# Nanobody edits at a helical face of Mth938 domain-containing protein

A lysine projects from a helix of the target, Mth938 domain-containing protein, with charged neighbours beside it and aliphatic side chains farther along. A nanobody (VHH) was edited against this surface. All structures were computed, and every change in binding described here was predicted rather than measured.

Target sequence: MMASEQSPKIASVAWGHMEIAGLEPGKDFKLYPGGGRPWDWGETGMRHNPGIRVADVEELLQKGATTIVLSQGMDLKLQIDPATISYLEGKGITVHVAETRKAVDIYNLLAGTTAVGGLFHSTC

Starting nanobody: QLQLVESGGGLVQAGGSMRLSCAASGSLIDYIVGWHRQAPGKQRELVAAILDDVTKYDDSVKGRFTISRDNTKNTVYLQMNSLKVEDTAVYYCARSESGPVDFGYWGQGTQVTVSS

Backbone model:
Amino acid sequence: MMASEQSPKIASVAWGHMEIAGLEPGKDFKLYPGGGRPWDWGETGMRHNPGIRVADVEELLQKGATTIVLSQGMDLKLQIDPATISYLEGKGITVHVAETRKAVDIYNLLAGTTAVGGLFHSTC
Amino acid sequence: QLQLVESGGGLVQAGGSMRLSCAASGSLIDYIVGWHRQAPGKQRELVAAILDDVTKYDDSVKGRFTISRDNTKNTVYLQMNSLKVEDTAVYYCARSESGPVDFGYWGQGTQVTVSS
Repeated sequence: MMASEQSPKIASVAWGHMEIAGLEPGKDFKLYPGGGRPWDWGETGMRHNPGIRVADVEELLQKGATTIVLSQGMDLKLQIDPATISYLEGKGITVHVAETRKAVDIYNLLAGTTAVGGLFHSTC
Repeated sequence: QLQLVESGGGLVQAGGSMRLSCAASGSLIDYIVGWHRQAPGKQRELVAAILDDVTKYDDSVKGRFTISRDNTKNTVYLQMNSLKVEDTAVYYCARSESGPVDFGYWGQGTQVTVSS
């Protein structure tokens, strides 16, 4: 059963700490229609540079996201590989990139009415 | 600190149009700005919100109301078309503070009255 398809709202964000409805608090998250989970950078070998790559966003697509929000960290240290943007846009995905606090606000405006997913990093 | 001043309200016939303005004493960039309304005897409710080019609307106004902004004037607008008597309310402009979905700054409101 698709669990309502609604993306969970982010209840709070601070340096190194995020609270998402229905999830345990943590530092980094993947969120998508129907849920979310902790974002473990080790799964794809993710680093601040070259940053978010195609492998990092595939699960969001598999969960049905049609809009994706990518956070850059609170000090803007998290890069996004340009190939990732091209890949998502080539699949017709709307992409928003922003500093983490702004990214949270964009995501929350879209949650509930749009199939939005996102990658959130609440430190540098 | 930040001051928000609504204008443009008044009396309008059902089916008519009206544009509200919210002028800010400081920058609205990177913050959610929302229009809220409170009808007599009802709770205040969010009508529309905007951040950058992302917008959100209450279902009761979708297709009739449009929120927009002019960052060079620190001003947010609400264009209201096809007005109904049910839209009668005091309309408030609000800006987010820090953190998710928390409106910390509010205007004094402008009355919109829709007559049949």

Numbering is sequential along each chain and follows no antibody scheme. Each design was made from, and compared with, the best nanobody so far, called the reference.

## The CDR3 tip and the CDR2 edge

Design 1 carried G99R in CDR3, where the glycine had grazed target Asp105. Predicted affinity fell sharply. No reliable binding pose emerged, possibly because the loop needed glycine's small size or flexibility.

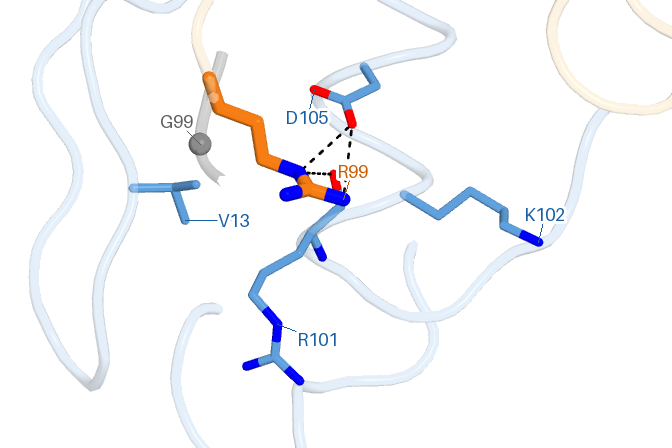
G99R near target Arg101, Lys102 and Asp105, with the old side chain gray, the new one orange and target residues blue. Here and below, any dashes link polar atoms that lie close in one sampled model; some don't hold up in repeat predictions, and the text doesn't count them.

Design 2 combined V54Y+K56S+G99S+V101I. In CDR2, Val54 had packed against target Leu109 and Leu110, and Lys56 against Leu109 near target Lys9. Binder Gly99 and Val101 had brushed target Asp105, the valine also reaching Asn108. The predicted loss was large. The nanobody could not be placed with confidence, and no single edit could be blamed.

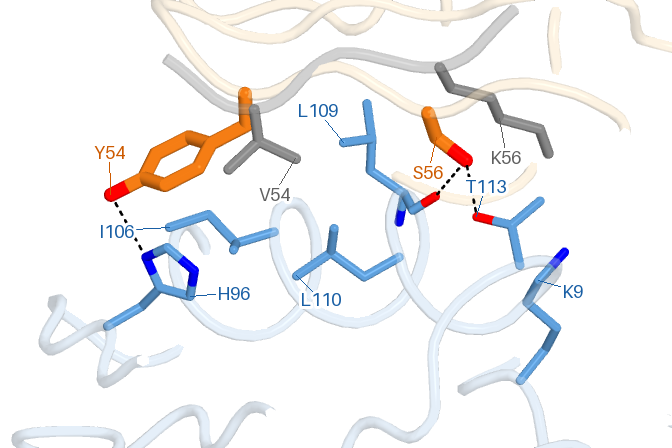
V54Y+K56S with target Lys9, Ile106, Leu109 and Leu110.

In design 3, D53T+K56D replaced an aspartate lightly touching target His96 and the lysine lying on target Leu109. It came out far behind in the prediction, with no dependable pose. Any relief of repulsion from target Lys9 was apparently outweighed, perhaps by putting a carboxylate against leucine.

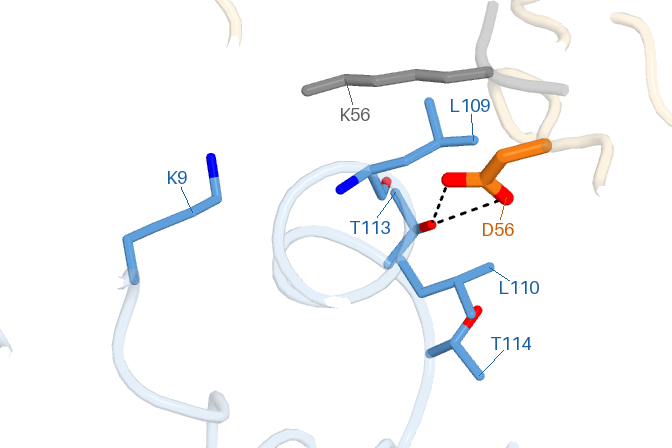
K56D with target Lys9, Leu109 and Leu110.

Design 4, G99H+P100Y, changed the glycine near target Asp105 and a proline resting on target Ala11, Ser12 and Val104. Predicted affinity decreased, though less severely than in the earlier designs. The pose was uncertain, and two aromatic rings may have been hard for the loop to accommodate.

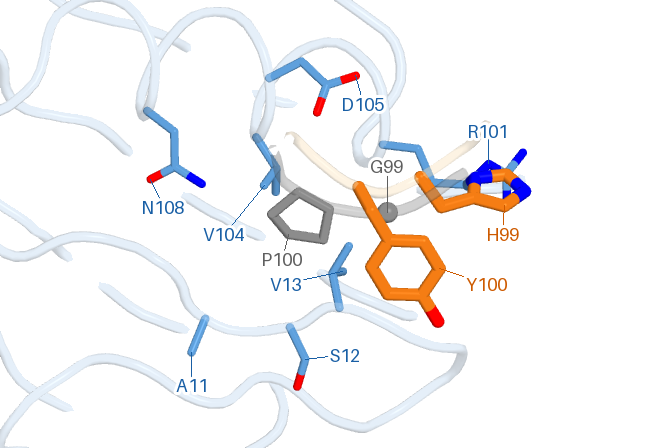
G99H+P100Y with target Ala11, Ser12, Val104 and Asp105.

## CDR1 and CDR2 along the helix

Design 5 introduced I32Y in CDR1, where isoleucine had lain against target Asp105 and Leu109. The predicted effect was strongly negative. No convincing complex was modelled, suggesting that tyrosine was too bulky so close to the helix.

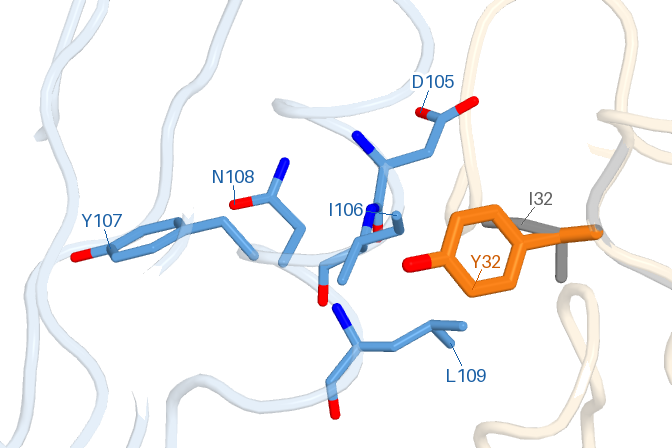
I32Y laid onto the reference pose, with target Asp105, Ile106 and Leu109.

Design 6 made the single edit L51I, at a leucine touching target Lys102, Asp105, Ile106 and Leu109. Predicted affinity rose, and this became the reference. Binder Ile51 kept only the Lys102 and Ile106 contacts, while binder Ile32 lost target Leu109. The contacts did not explain the gain, although a β-branched side chain may have suited the local backbone better.

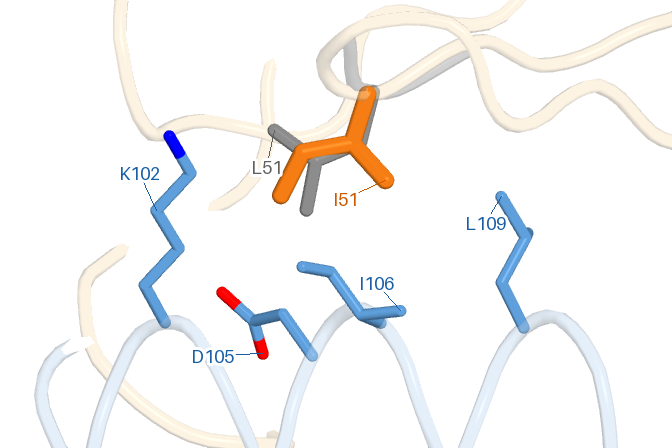
L51I with target Lys102, Asp105, Ile106 and Leu109.

Design 7 brought V54I+K56I+E97D+S98R. Binder Val54 had contacted target Leu109 and Leu110, and binder Lys56 had touched Leu109, whereas neither CDR3 residue had a steady partner. It came out ahead in the prediction, and all four edits were carried forward. The new Ile54 packed against target His96 and Ile106, and Ile56 covered target Leu109. Binder Arg98 lay along target Arg101 and Lys102 and formed a salt bridge with Asp105, while binder Asp97 stayed unengaged. Both nonpolar packing and the new charge pair could have contributed.

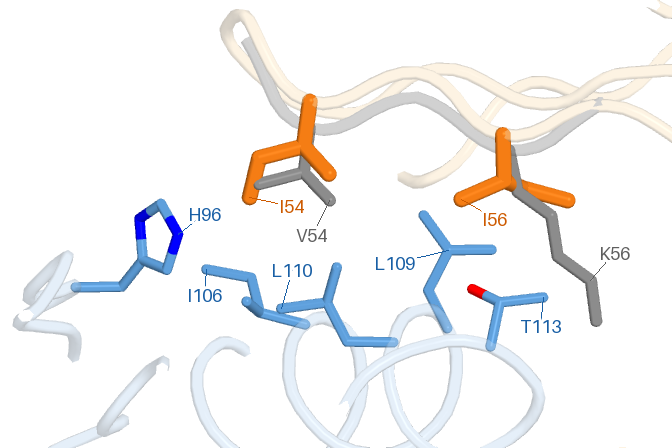
V54I+K56I with target His96, Ile106, Leu109 and Leu110.

Design 8 carried D30N, at an aspartate that had packed against target Lys102 and formed a salt bridge with it. Predicted affinity decreased steeply, and no trustworthy pose remained. Because asparagine is nearly the same size but neutral, the missing charge was the likely cause.

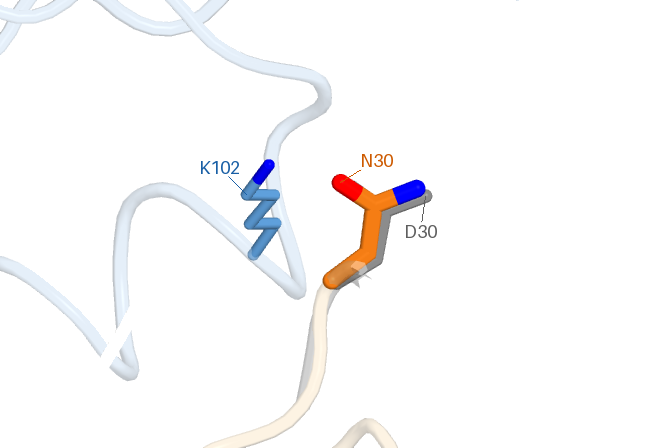
D30N laid onto the reference pose, beside target Lys102.

Design 9, D30K+I56L+R98Y, altered the same aspartate, the isoleucine on target Leu109 and the arginine paired with target Asp105. A large predicted loss followed, with the binding mode unresolved. A lysine facing target Lys102 was a plausible cause, but its effect was not isolated.

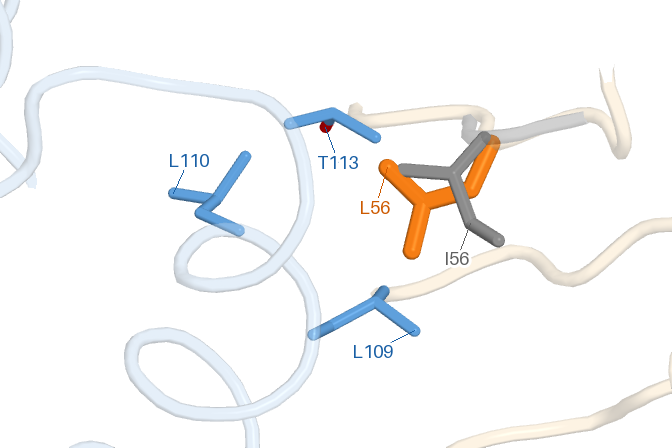
I56L laid onto the reference pose, with target Leu109, Leu110 and Thr113.

In design 10, I54T replaced the side chain resting on target His96 and Ile106. Predicted affinity fell markedly. The threonine touched target Leu110 instead. Being shorter and more polar, it probably could not cover the patch that isoleucine had reached.

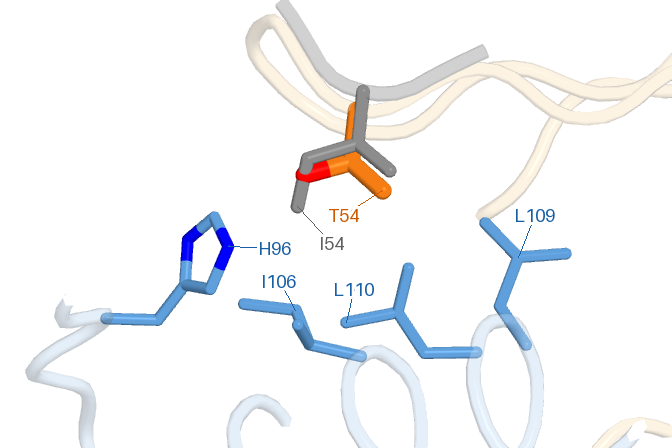
I54T with target His96, Ile106, Leu109 and Leu110.

## CDR3 and its neighbouring loops

Design 11 introduced P100R+D102G+F103Y. The proline had sat on target Ala11, Ser12, Val13 and Val104, and the other two residues had no lasting contact. The predicted effect was positive, making this the reference. Binder Arg100 only skimmed target Asp105, and binder Gly102 and Tyr103 had no steady partners. Direct contacts did not account for the result, which may have reflected a change in loop shape.

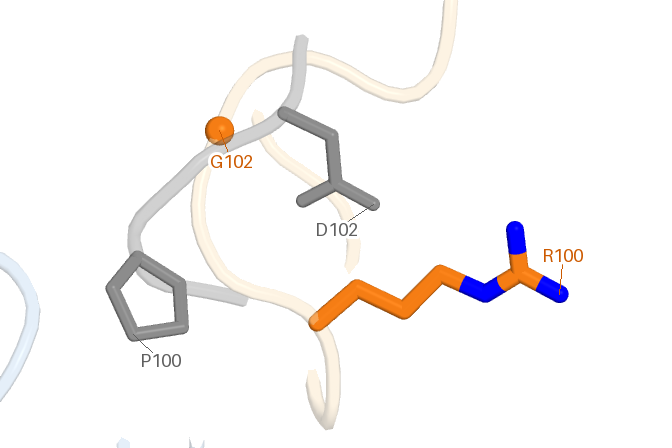
P100R+D102G with the old binder laid onto the new pose and no target residue close enough to be drawn.

Design 12 combined D30E+I32H+I54L, at residues that had respectively met target Lys102, Asp105, and both His96 and Ile106. In the prediction it came out far behind. Its placement was unreliable, hinting that side-chain shape mattered at one or more of these positions, since two of the edits conserved chemical character.

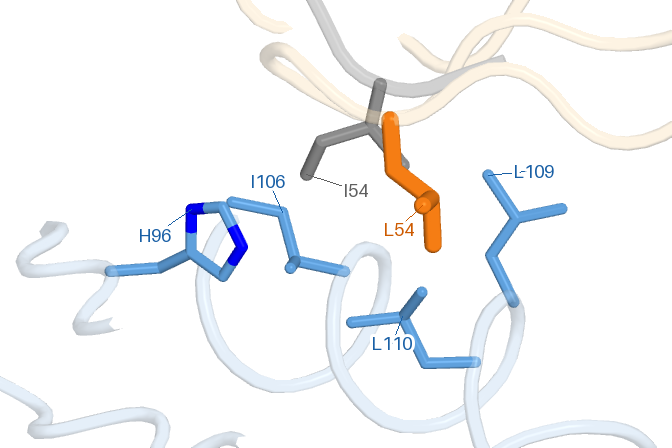
I54L laid onto the reference pose, with target His96, Ile106 and Leu109.

Design 13, I51L+I54V+I56K+R98S, restored four starting residues. The isoleucines had together covered target His96, Lys102, Ile106 and Leu109, while the arginine by then touched only target Arg101. Predicted affinity decreased greatly. Binder Leu51 added a contact with target Asp105, but Val54 shifted to target Leu109 and Leu110, Lys56 sat near the like charge of target Lys9, and Ser98 had no steady partner. This supported the value of the earlier edits as a group.

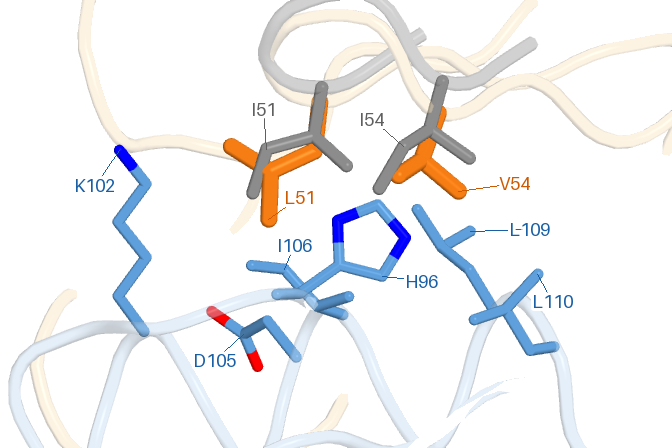
I51L+I54V with target His96, Lys102, Ile106 and Leu109.

Design 14 paired R98Y+G104Y, replacing the arginine on target Arg101 and a glycine without stable contacts. Predicted affinity increased, and both edits entered the reference. Binder Tyr98 hydrogen-bonded to target Glu99 and packed against Glu99, Arg101 and Lys102. Binder Val101 gained a contact with target Ser12, whereas binder Tyr104 made no steady one. An aromatic ring can lie along the carbon stems of charged side chains, so Tyr98 was the likelier contributor, though it was not tested alone.

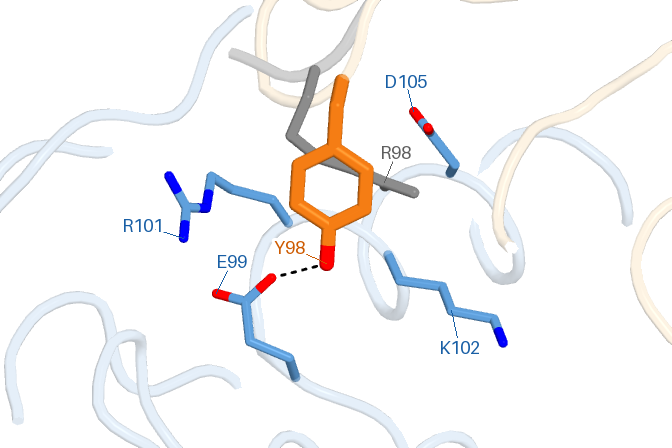
R98Y with target Glu99, Arg101, Lys102 and Asp105.

Design 15 carried D30N+S96Y, changing the aspartate paired with target Lys102 and a serine in marginal contact with target Asp105. The result was a large predicted loss, without a well-defined pose. D30N alone had done the same in design 8, so little could be inferred about S96Y.

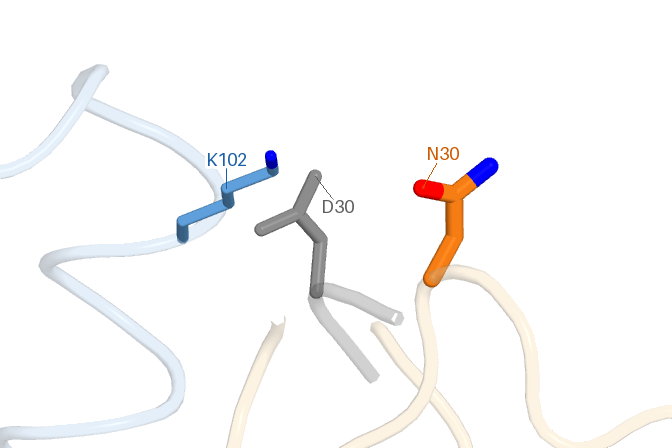
D30N beside target Lys102.

Design 16 was D30R+I32T+Y98F+G99S. In order, the old residues had bridged to target Lys102, leaned on Asp105, hydrogen-bonded to Glu99, and grazed Val13 and Arg101. Predicted affinity fell a long way. Binder Arg30 and Phe98 scarcely reached target Lys102 and Arg101, respectively, and binder Ser99 had no steady partner. Binder Thr32 hydrogen-bonded to target Asp105, and binder Ile56 moved to target Ile106 and Leu110, leaving Leu109 to binder Leu46. The nanobody appeared to have shifted, with new contacts that did not compensate for those lost.

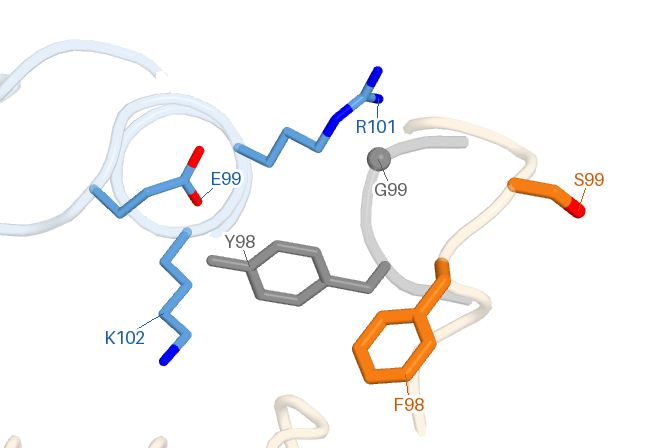
Y98F+G99S with target Glu99, Arg101 and Lys102.

Design 17 combined L28F+Y98S+V101T+Y104F. Binder Tyr98 had engaged target Glu99, Arg101 and Lys102, binder Val101 had covered target Ala11 and Ser12, and the other two lacked steady contacts. The predicted effect was heavily negative. Binder Phe28 and Ser98 were unengaged, Thr101 kept only target Ala11, and Phe104 reached target Leu109. Removal of the ring at position 98 was a likely cause, although the other edits may have shared in it.

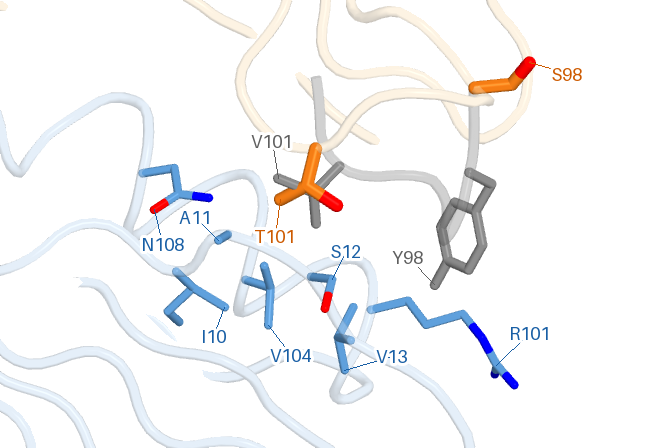
Y98S+V101T with target Ala11, Ser12, Arg101 and Val104.

## The whole interface

Design 14 was the best overall and came out far ahead of the starting nanobody in the prediction, with a confidently modelled interface. It carried L51I+V54I+K56I+E97D+S98Y+P100R+D102G+F103Y+G104Y.

Final nanobody: QLQLVESGGGLVQAGGSMRLSCAASGSLIDYIVGWHRQAPGKQRELVAAIIDDITIYDDSVKGRFTISRDNTKNTVYLQMNSLKVEDTAVYYCARSDYGRVGYYYWGQGTQVTVSS

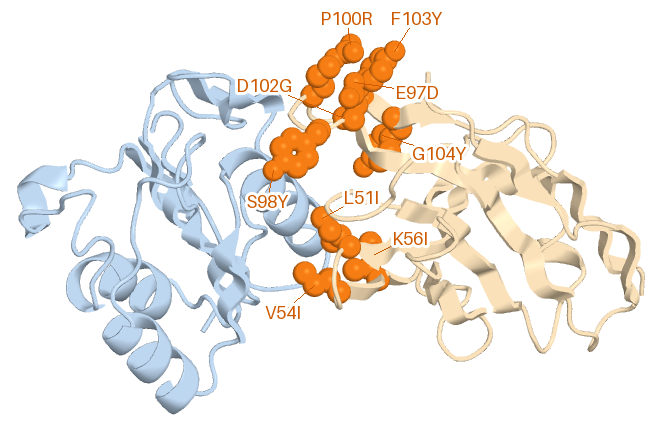
The final complex, with the target pale blue, the binder pale orange and side chains that differ from the start as orange spheres.

The predictions favored a binder that met target Lys102 with negative charge, supplied by Asp30 and the unedited Asp52. They favored isoleucines along the helix: binder position 32 on target Asp105, 51 on Lys102 and Ile106, 54 on Ile106 and nearby His96, and 56 on Leu109. In CDR3, the preferred arrangement placed Tyr98 against target Glu99, Arg101 and Lys102, and Val101 against target Ala11 and Ser12, although the evidence for positions 56, 98 and 101 came only from combined edits.

The clearest things to avoid were neutralizing binder position 30, putting tyrosine at 32 and using a small polar residue at 54. Every design that replaced binder Asp30 or Gly99 came out behind in the prediction.